# Side-chain requirements of a minibinder against a VOC family protein

The target is a protein of the vicinal oxygen chelate (VOC) family from the Terrabacteria group, and the sequence used here may be one domain of it. Its site combines a helical surface of charged and nonpolar residues with a neighbouring strand that runs into a glycine-rich turn.

Target sequence: MKFEHTAYNVPQPDRQAAWYIAHLGMVMIRLGGGPTNIHFVGEPGGRFVLEFYNNPNGPLPDYAGISVWTQHVAFTSADLKADRDRLVAAGGKADGDLITLPSGDATVFVRDPWGLAIQLIQRLKPLV

The binder is a 64-residue miniprotein with three helices, starting from this sequence: SKALKEVVELLMDLYKNIDKMSDEEYEKTRKKLEKAKKKFYKDGKYSDKSEDAILRALKEFKKQ

The predicted pose of the binder on its target:
């Protein structure tokens, strides 16, 4: 077996997918058309795939009410403040200040327009 | 094909206007996109070739 994707039940899967493509460098991996309006976005080459769908079999979580330390998706950043400010200008919302982690890596959190926590992380040494 | 072109154009419109689109404008685009996708997948079969064509067209758009 291989890791494939993580899934998020959201009210506007196509709109949210478009935002990640436009502002976080993702590409469409698969275009959905079924009743749940599934959209798969990921890095070029299909690594690190996110699934957005509107699935009535589950609730729509209040993502903005979930702590950034409980749930987030992470993207690397070469300039945390510039990327935070850019995502906020694109309709995101800053959540807290720049932080230095015990590892020495720097991070800041931004929520997307639907409340999902995004971690921007500037690592001293690449994770992958 | 005409159906493929319509899907690609609506997706490009969504991407170009994601930051400027009102809720009303989004809903109009979403309905058009759903209708165009149904035409493109009319016989109910998902096709790897059809998806590849859409993804290639979107990739060329992002190069601009």
């Amino acid at each position: 077996m291989k890791f494939e994707h993580t899934a998020y039940n959201v009210p506007q899967p196509d709109r949210q997918a478009a935002w990640y493509i436009a502002h976080l460098g993702m590409v469409m991996i698969r275009l959905g058309g079924g009743p749940t309006n599934i959209h798969f976005v990921g890095e070029p080459g299909g690594r690190f795939v996110l699934e957005f769908y509107n699935n009535p079999n589950g609730p729509l979580p209040d993502y903005a009410g979930i702590s950034v330390w409980t749930q987030h998706v992470a993207f690397t950043s070469a300039d945390l403040k510039a990327d935070r400010d850019r995502l906020v200008a694109a309709g995101g919302k800053a959540d807290g200040d720049l932080i230095t982690l015990p590892s020495g890596d720097a991070t800041v959190f931004v929520r997307d327009p639907w409340g999902l926590a995004i971690q921007l992380i500037q690592r001293l040494k690449p994770l992958v | 094909s005409k159906a493929l072109k319509e899907v690609v154009e609506l997706l490009m419109d969504l991407y170009k206007n994601i930051d400027k689109m009102s809720d009303e404008e989004y809903e109009k685009t979403r309905k058009k996109l759903e209708k165009a996708k149904k035409k493109f997948y009319k016989d109910g079969k998902y096709s790897d070739k059809s998806e590849d064509a859409i993804l290639r067209a979107l990739k060329e758009f992002k190069k601009q």

All structures and binding effects described here come from computation rather than measurement. Each variant makes one replacement in the best design so far and is compared with that design.

## The helical surface and the binder's C-terminal end

Against the target, the Y26→E variant is predicted to perform worse than the starting design. In the binder's second helix, Y26 lies against target Q12, D14 and R15 and forms a hydrogen bond with D14. With glutamate, the binder cannot be placed reliably. Losing the ring and bringing a negative charge near target D14 are both plausible causes, and tyrosine stays.

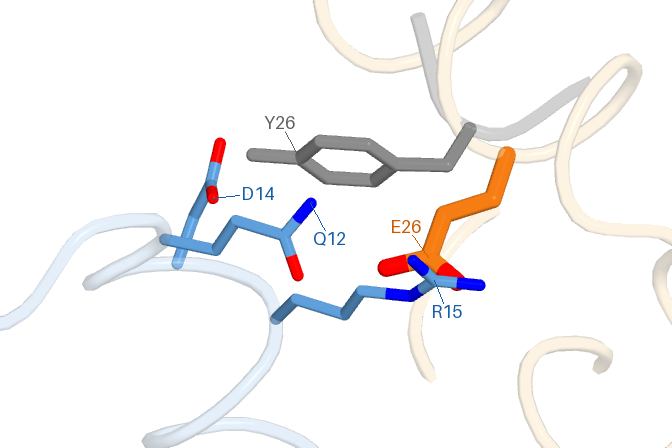
Y26→E laid onto the earlier design's pose, with the old side chain in gray, the new one in orange and target Q12, D14 and R15 in blue. Only one of the repeated predictions is pictured each time, with dashes for its possible hydrogen bonds; the text goes by what most predictions agree on, which may be fewer bonds.

With K63→A, predicted binding holds steady. Neither lysine nor alanine makes a lasting target contact from this position near the end of the third helix, which probably explains the indifference. The replacement is not carried forward.

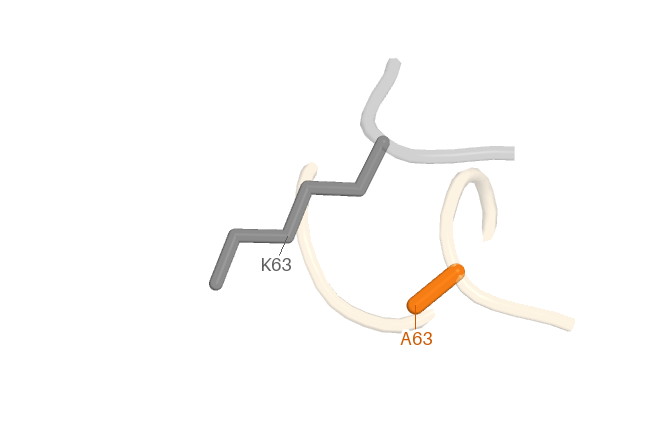
K63→A, with the old binder laid onto the new pose and no target residue close enough to be drawn.

The modelled interface for D19→K is likely worse than that of the starting design. From the loop after the binder's first helix, D19 hydrogen-bonds to target H23 and touches target A90. The lysine variant has no dependable pose. A longer, positive side chain presumably cannot replace aspartate as a hydrogen-bond acceptor, and D19 is retained.

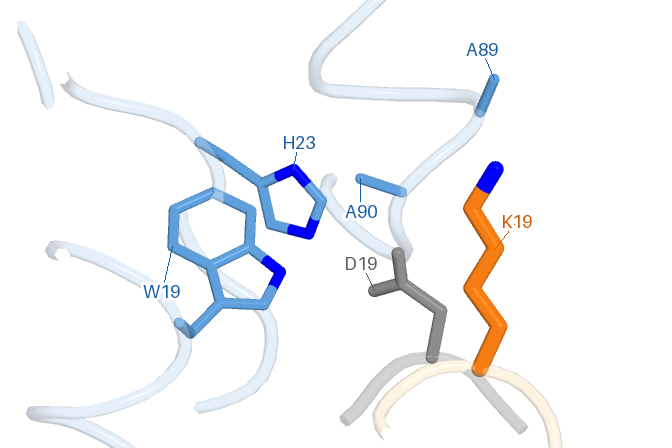
D19→K laid onto the earlier design's pose, beside target W19, H23, A89 and A90.

## The strand and its edge

Against the target, the L55→W variant is predicted to perform far better than the starting design. Leucine in the third helix contacts target M28 and I29, whereas tryptophan extends along the strand to R30 and L31 as well. The broad indole ring seems suited to covering this largely nonpolar stretch.

The pose also shifts. Binder L14, Y15 and I18 lose contact with target A18, while Y15 gains packing against target M28 and H39 and a hydrogen bond to H39. The benefit may therefore come partly from reseating the first helix. This variant becomes the best design so far.

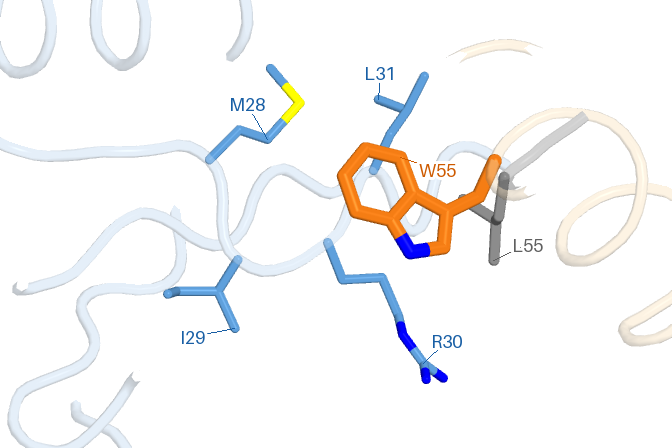
L55→W beside target M28, I29, R30 and L31, with the old binder laid onto the new pose.

With Y41→F, predicted binding deteriorates sharply versus the best design so far. Y41, in the second helix, has no stable target contact, while phenylalanine meets target G33 in a shifted pose. Some packing on target D14 and A18 is gained, but binder Y15 no longer packs against target H39, and the backbone of binder S22 loses a hydrogen bond to target R15. The rearrangement apparently costs more than it returns, and Y41 stays.

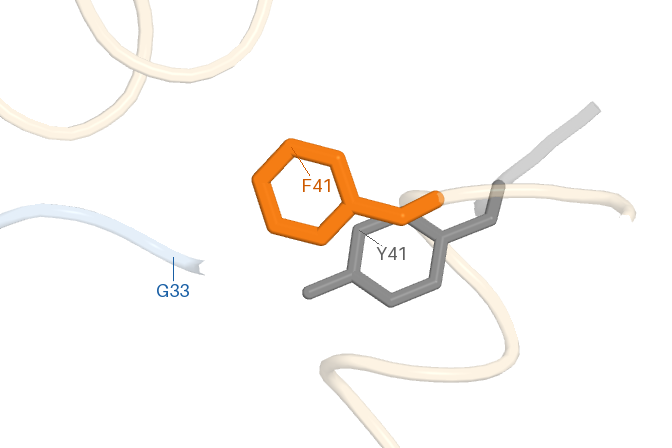
Y41→F beside target G33.

The modelled interface for K37→N is likely far worse than that of the best design so far. Binder K37 hydrogen-bonds to target G32 and N37 in the starting design, but has no persistent partner once W55 is present. The asparagine variant yields no reliable pose, so the contacts leave the loss unexplained. Lysine is kept.

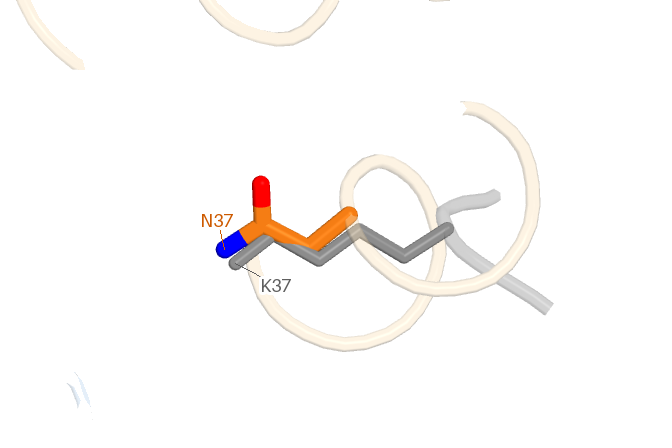
K37→N, with no target residue close enough to be drawn.

## The first helix and the margins of the interface

Against the target, the L14→I variant is predicted to perform better than the best design so far. Leucine only grazes target D14, whereas isoleucine rests against it. Binder Y15 also reaches D14, and binder I18 moves from that residue to target A18 and W19. In exchange, binder L11 leaves target L31 and binder S22 loses its bond to target R15. Branching closer to the backbone may let the first helix fit the target's helical surface more closely. I14 is carried forward with W55.

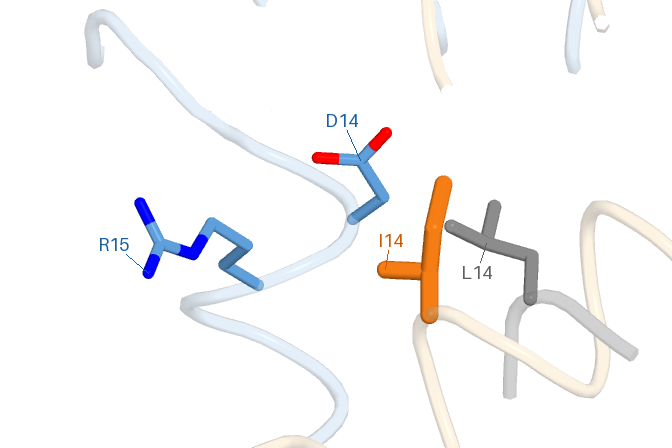
L14→I beside target D14 and R15.

With K59→N, predicted binding falls far below that of the best design so far. Neither residue holds a target contact from the third helix, although binder E51 loses its packing against target G34. Asparagine is a poorer helix former than lysine, which may matter, but the contacts alone do not explain so large an effect. K59 remains.

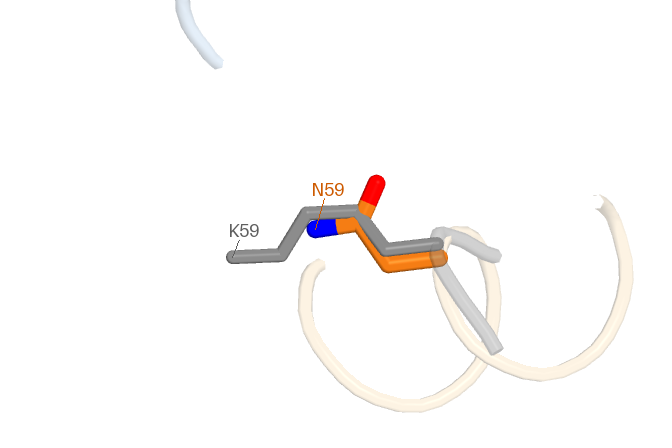
K59→N, with no target residue near enough to be shown.

The modelled interface for K37→N, now made in the design containing I14, is again likely far worse. Where lysine has no regular contact, the new asparagine just brushes target N37. Binder Y15 gains target I21 and binder E51 forms a salt bridge with target R30, but Y15 loses target D14 and both its packing and its hydrogen bond with target H39. The harm thus appears indirect, and the replacement is discarded.

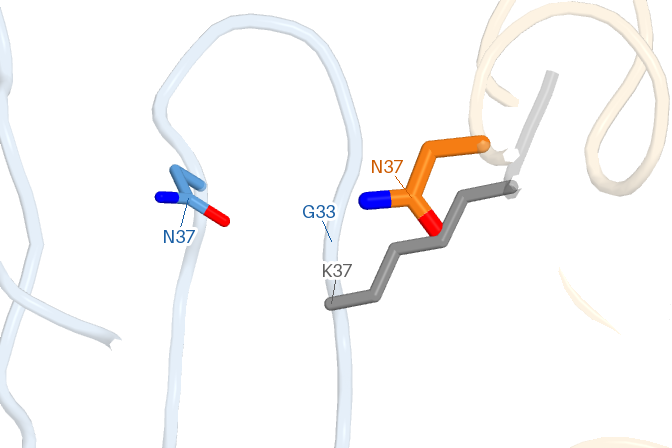
K37→N beside target G33 and N37, with the old binder laid onto the new pose.

Against the target, the Y15→W variant is predicted to perform far worse than the best design so far. Binder Y15 spans the target's helix and strands, touching D14, A18, M28 and H39 and hydrogen-bonding to H39. Tryptophan keeps only A18 and M28, and binder I14 also separates from target D14. The larger ring probably cannot reproduce the fit and hydrogen-bond geometry of tyrosine, which is retained.

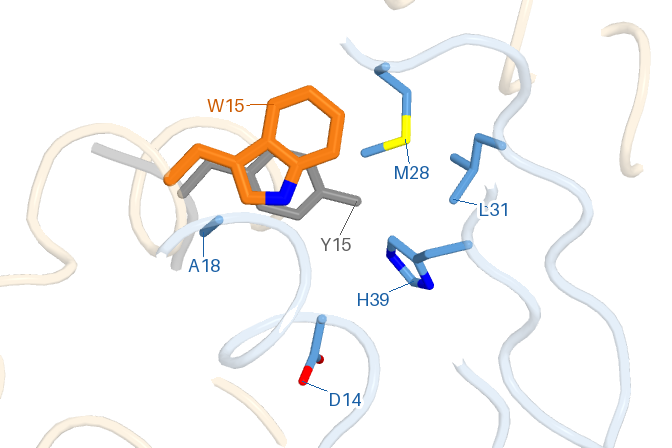
Y15→W among target D14, A18, M28, L31 and H39.

## The glycine-rich turn

With I54→E, predicted binding stays about level with the best design so far. Isoleucine in the third helix scarcely reaches target L31, while glutamate lies against L31 and G33 and hydrogen-bonds to the G34 backbone. Binder K37 also bonds to that backbone, and binder L11 and I14 gain packing. However, binder E51 loses its hold on G34, and the salt bridge from binder R30 to target D14 disappears. Gains and losses seem to cancel, and I54 stays.

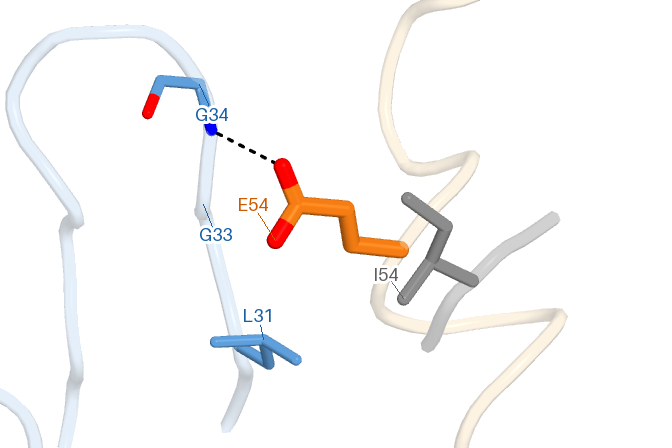
I54→E beside target L31, G33 and G34.

The modelled interface for Y46→F is likely far worse than that of the best design so far. From the loop between the binder's second and third helices, Y46 covers target G34 and P35, whereas phenylalanine only skims G34. New contacts form with target L31 and G33, but binder E51 releases G34 and binder R30 loses its salt bridge. The hydroxyl may help position the loop, even without a hydrogen bond to the target in this pose. Y46 is kept.

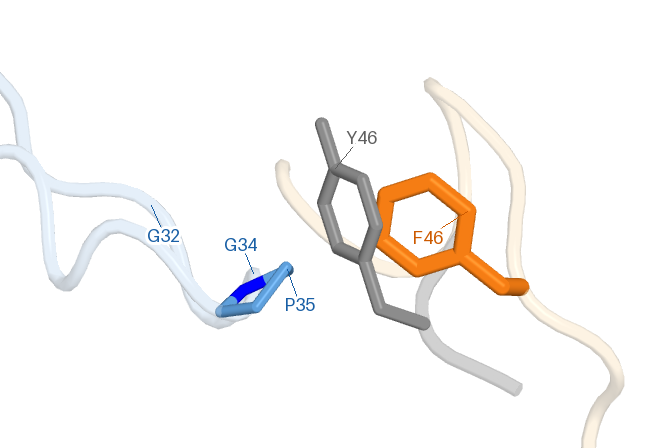
Y46→F beside target G32, G34 and P35.

Against the target, the E51→D variant is predicted to perform far worse. Glutamate in the third helix touches target G34 and hydrogen-bonds to its backbone. Aspartate instead touches target G32 and bonds to the backbones of G33 and G34, while binder K37 and Y41 also meet G33. The shorter side chain may draw the binder toward the turn at the expense of the salt bridge between binder R30 and target D14, which is lost. Despite the added contacts, the replacement is not adopted.

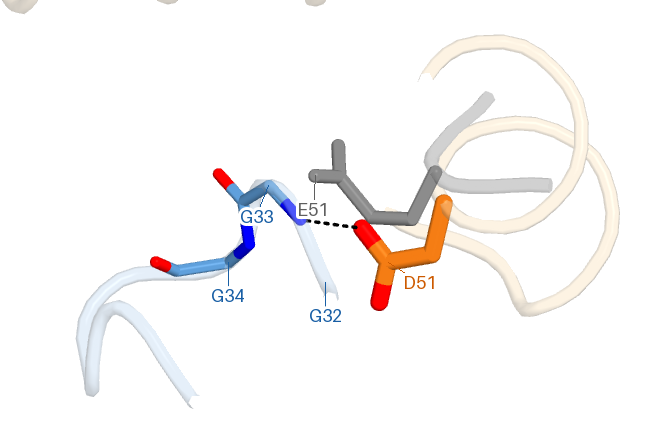
E51→D beside target G32, G33 and G34.

## Across the site from helix to turn

With Y15→T, predicted binding deteriorates greatly versus the best design so far. No trustworthy pose emerges for the variant. Threonine has a hydroxyl, but is probably too short to reach target H39 or to cover target D14, A18 and M28 as the ring does. Together with the tryptophan result, this suggests that tyrosine's particular shape matters, and it stays.

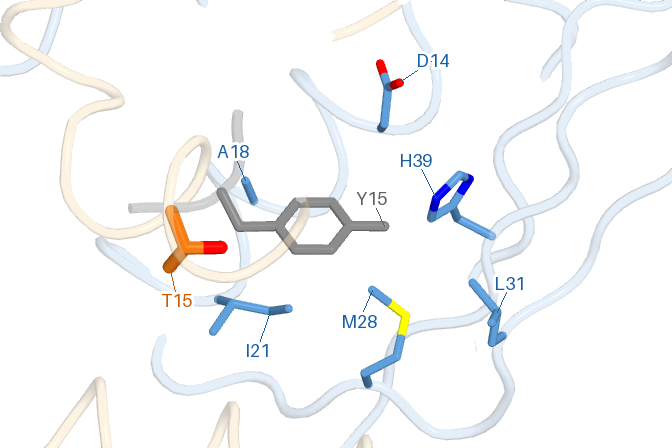
Y15→T among target D14, A18, I21, M28, L31 and H39.

The modelled interface for Y26→S is likely far worse than that of the best design so far. Serine touches and hydrogen-bonds to target R15 but gives up tyrosine's contacts with target Q12 and D14. Binder I18 leaves target W19, binder M21 loses its backbone bond to R15, and binder R30 comes close to the like charge of R15. The ring appears to organize this charged patch, and it is retained.

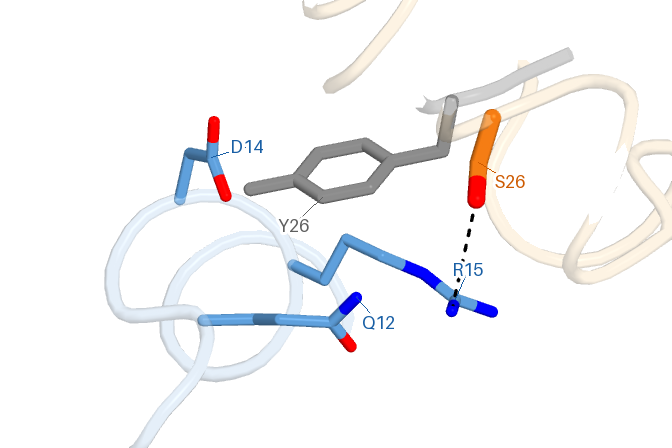
Y26→S beside target Q12, D14 and R15.

Against the target, the Y46→I variant is predicted to perform far worse. Isoleucine makes only a glancing contact with target G33 in place of tyrosine's packing on G34 and P35. Although binder K37 and I54 gain contacts, binder Y15 loses target D14 and H39. Neither nonpolar substitute reproduces the fit of Y46, and both seem to disturb distant parts of the interface. Tyrosine remains.

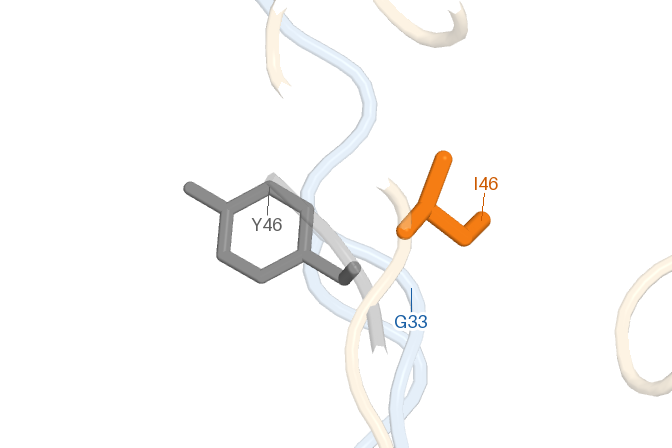
Y46→I beside target G33, with the old binder laid onto the new pose.

With Y26→N, predicted binding drops steeply, and the binder's placement becomes uncertain. Asparagine can form hydrogen bonds, but like glutamate and serine it lacks the broad ring that lies across target Q12, D14 and R15. That shared deficit is the simplest reading of the results at this position, and Y26 stays.

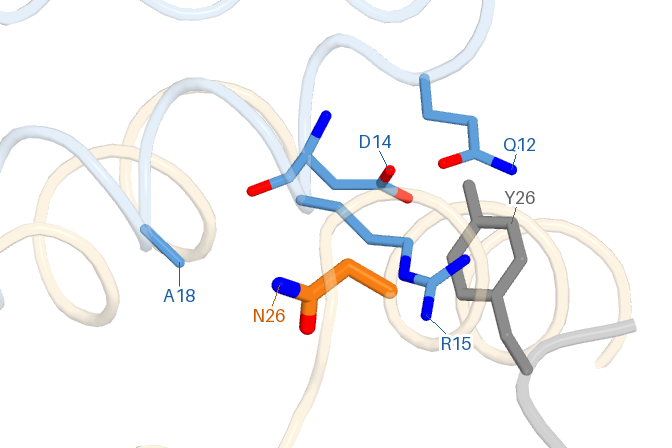
Y26→N laid onto the earlier design's pose, beside target Q12, D14, R15 and A18.

The modelled interface for I54→M is likely far worse than that of the best design so far. Methionine turns a marginal contact with target L31 into packing against L31 and G33, and binder K37 and Y41 also reach G33. Meanwhile, binder I14, Y15 and R30 all lose target D14. Glutamate makes similar local contacts without detaching I14 and Y15, so the wider loss at D14 may explain the difference. I54 is kept.

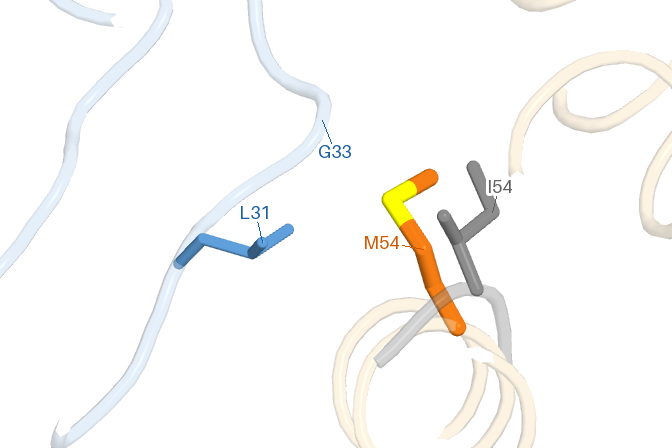
I54→M beside target L31 and G33.

## The interface as a whole

The best design overall is L14→I + L55→W, which is predicted to bind far better than the starting design and has a confidently modelled interface.

Final sequence: SKALKEVVELLMDIYKNIDKMSDEEYEKTRKKLEKAKKKFYKDGKYSDKSEDAIWRALKEFKKQ

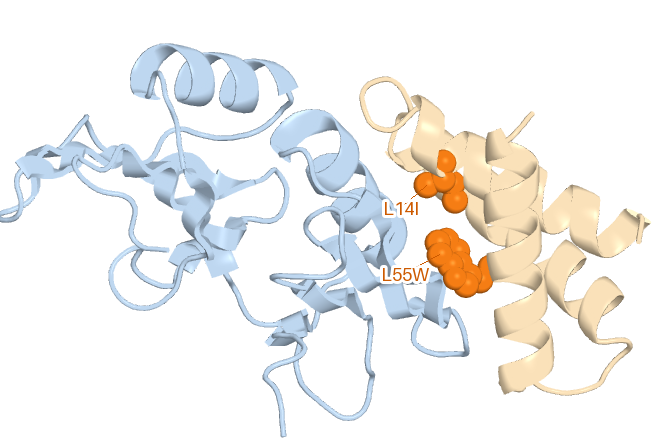
The whole final complex, with the target in pale blue, the binder in pale orange and the changed side chains, I14 and W55, as orange spheres.

The predictions favor a binder that holds the target's strand, helical surface and turn together. Along the strand, they favor a large aromatic side chain at binder position 55, where tryptophan covers target M28 to L31. On the helical surface, they prefer isoleucine to leucine at binder position 14, aspartate to lysine at 19, and tyrosines at 15 and 26, which combine broad packing with hydrogen bonds to target H39 and D14 respectively. At the turn, they favor tyrosine at binder position 46 and the reach of glutamate at 51. Binder I18, M21, D23, R30 and L58 add further contacts, although no variant tests them directly.

The predictions disfavor replacing the interface tyrosines with the residues tried, even similar ones, and gaining contacts near target G33 while giving up those at target D14 or H39. They also disfavor asparagine at binder positions 37 and 59 and phenylalanine at 41, so a residue without a steady target contact is not necessarily free to change.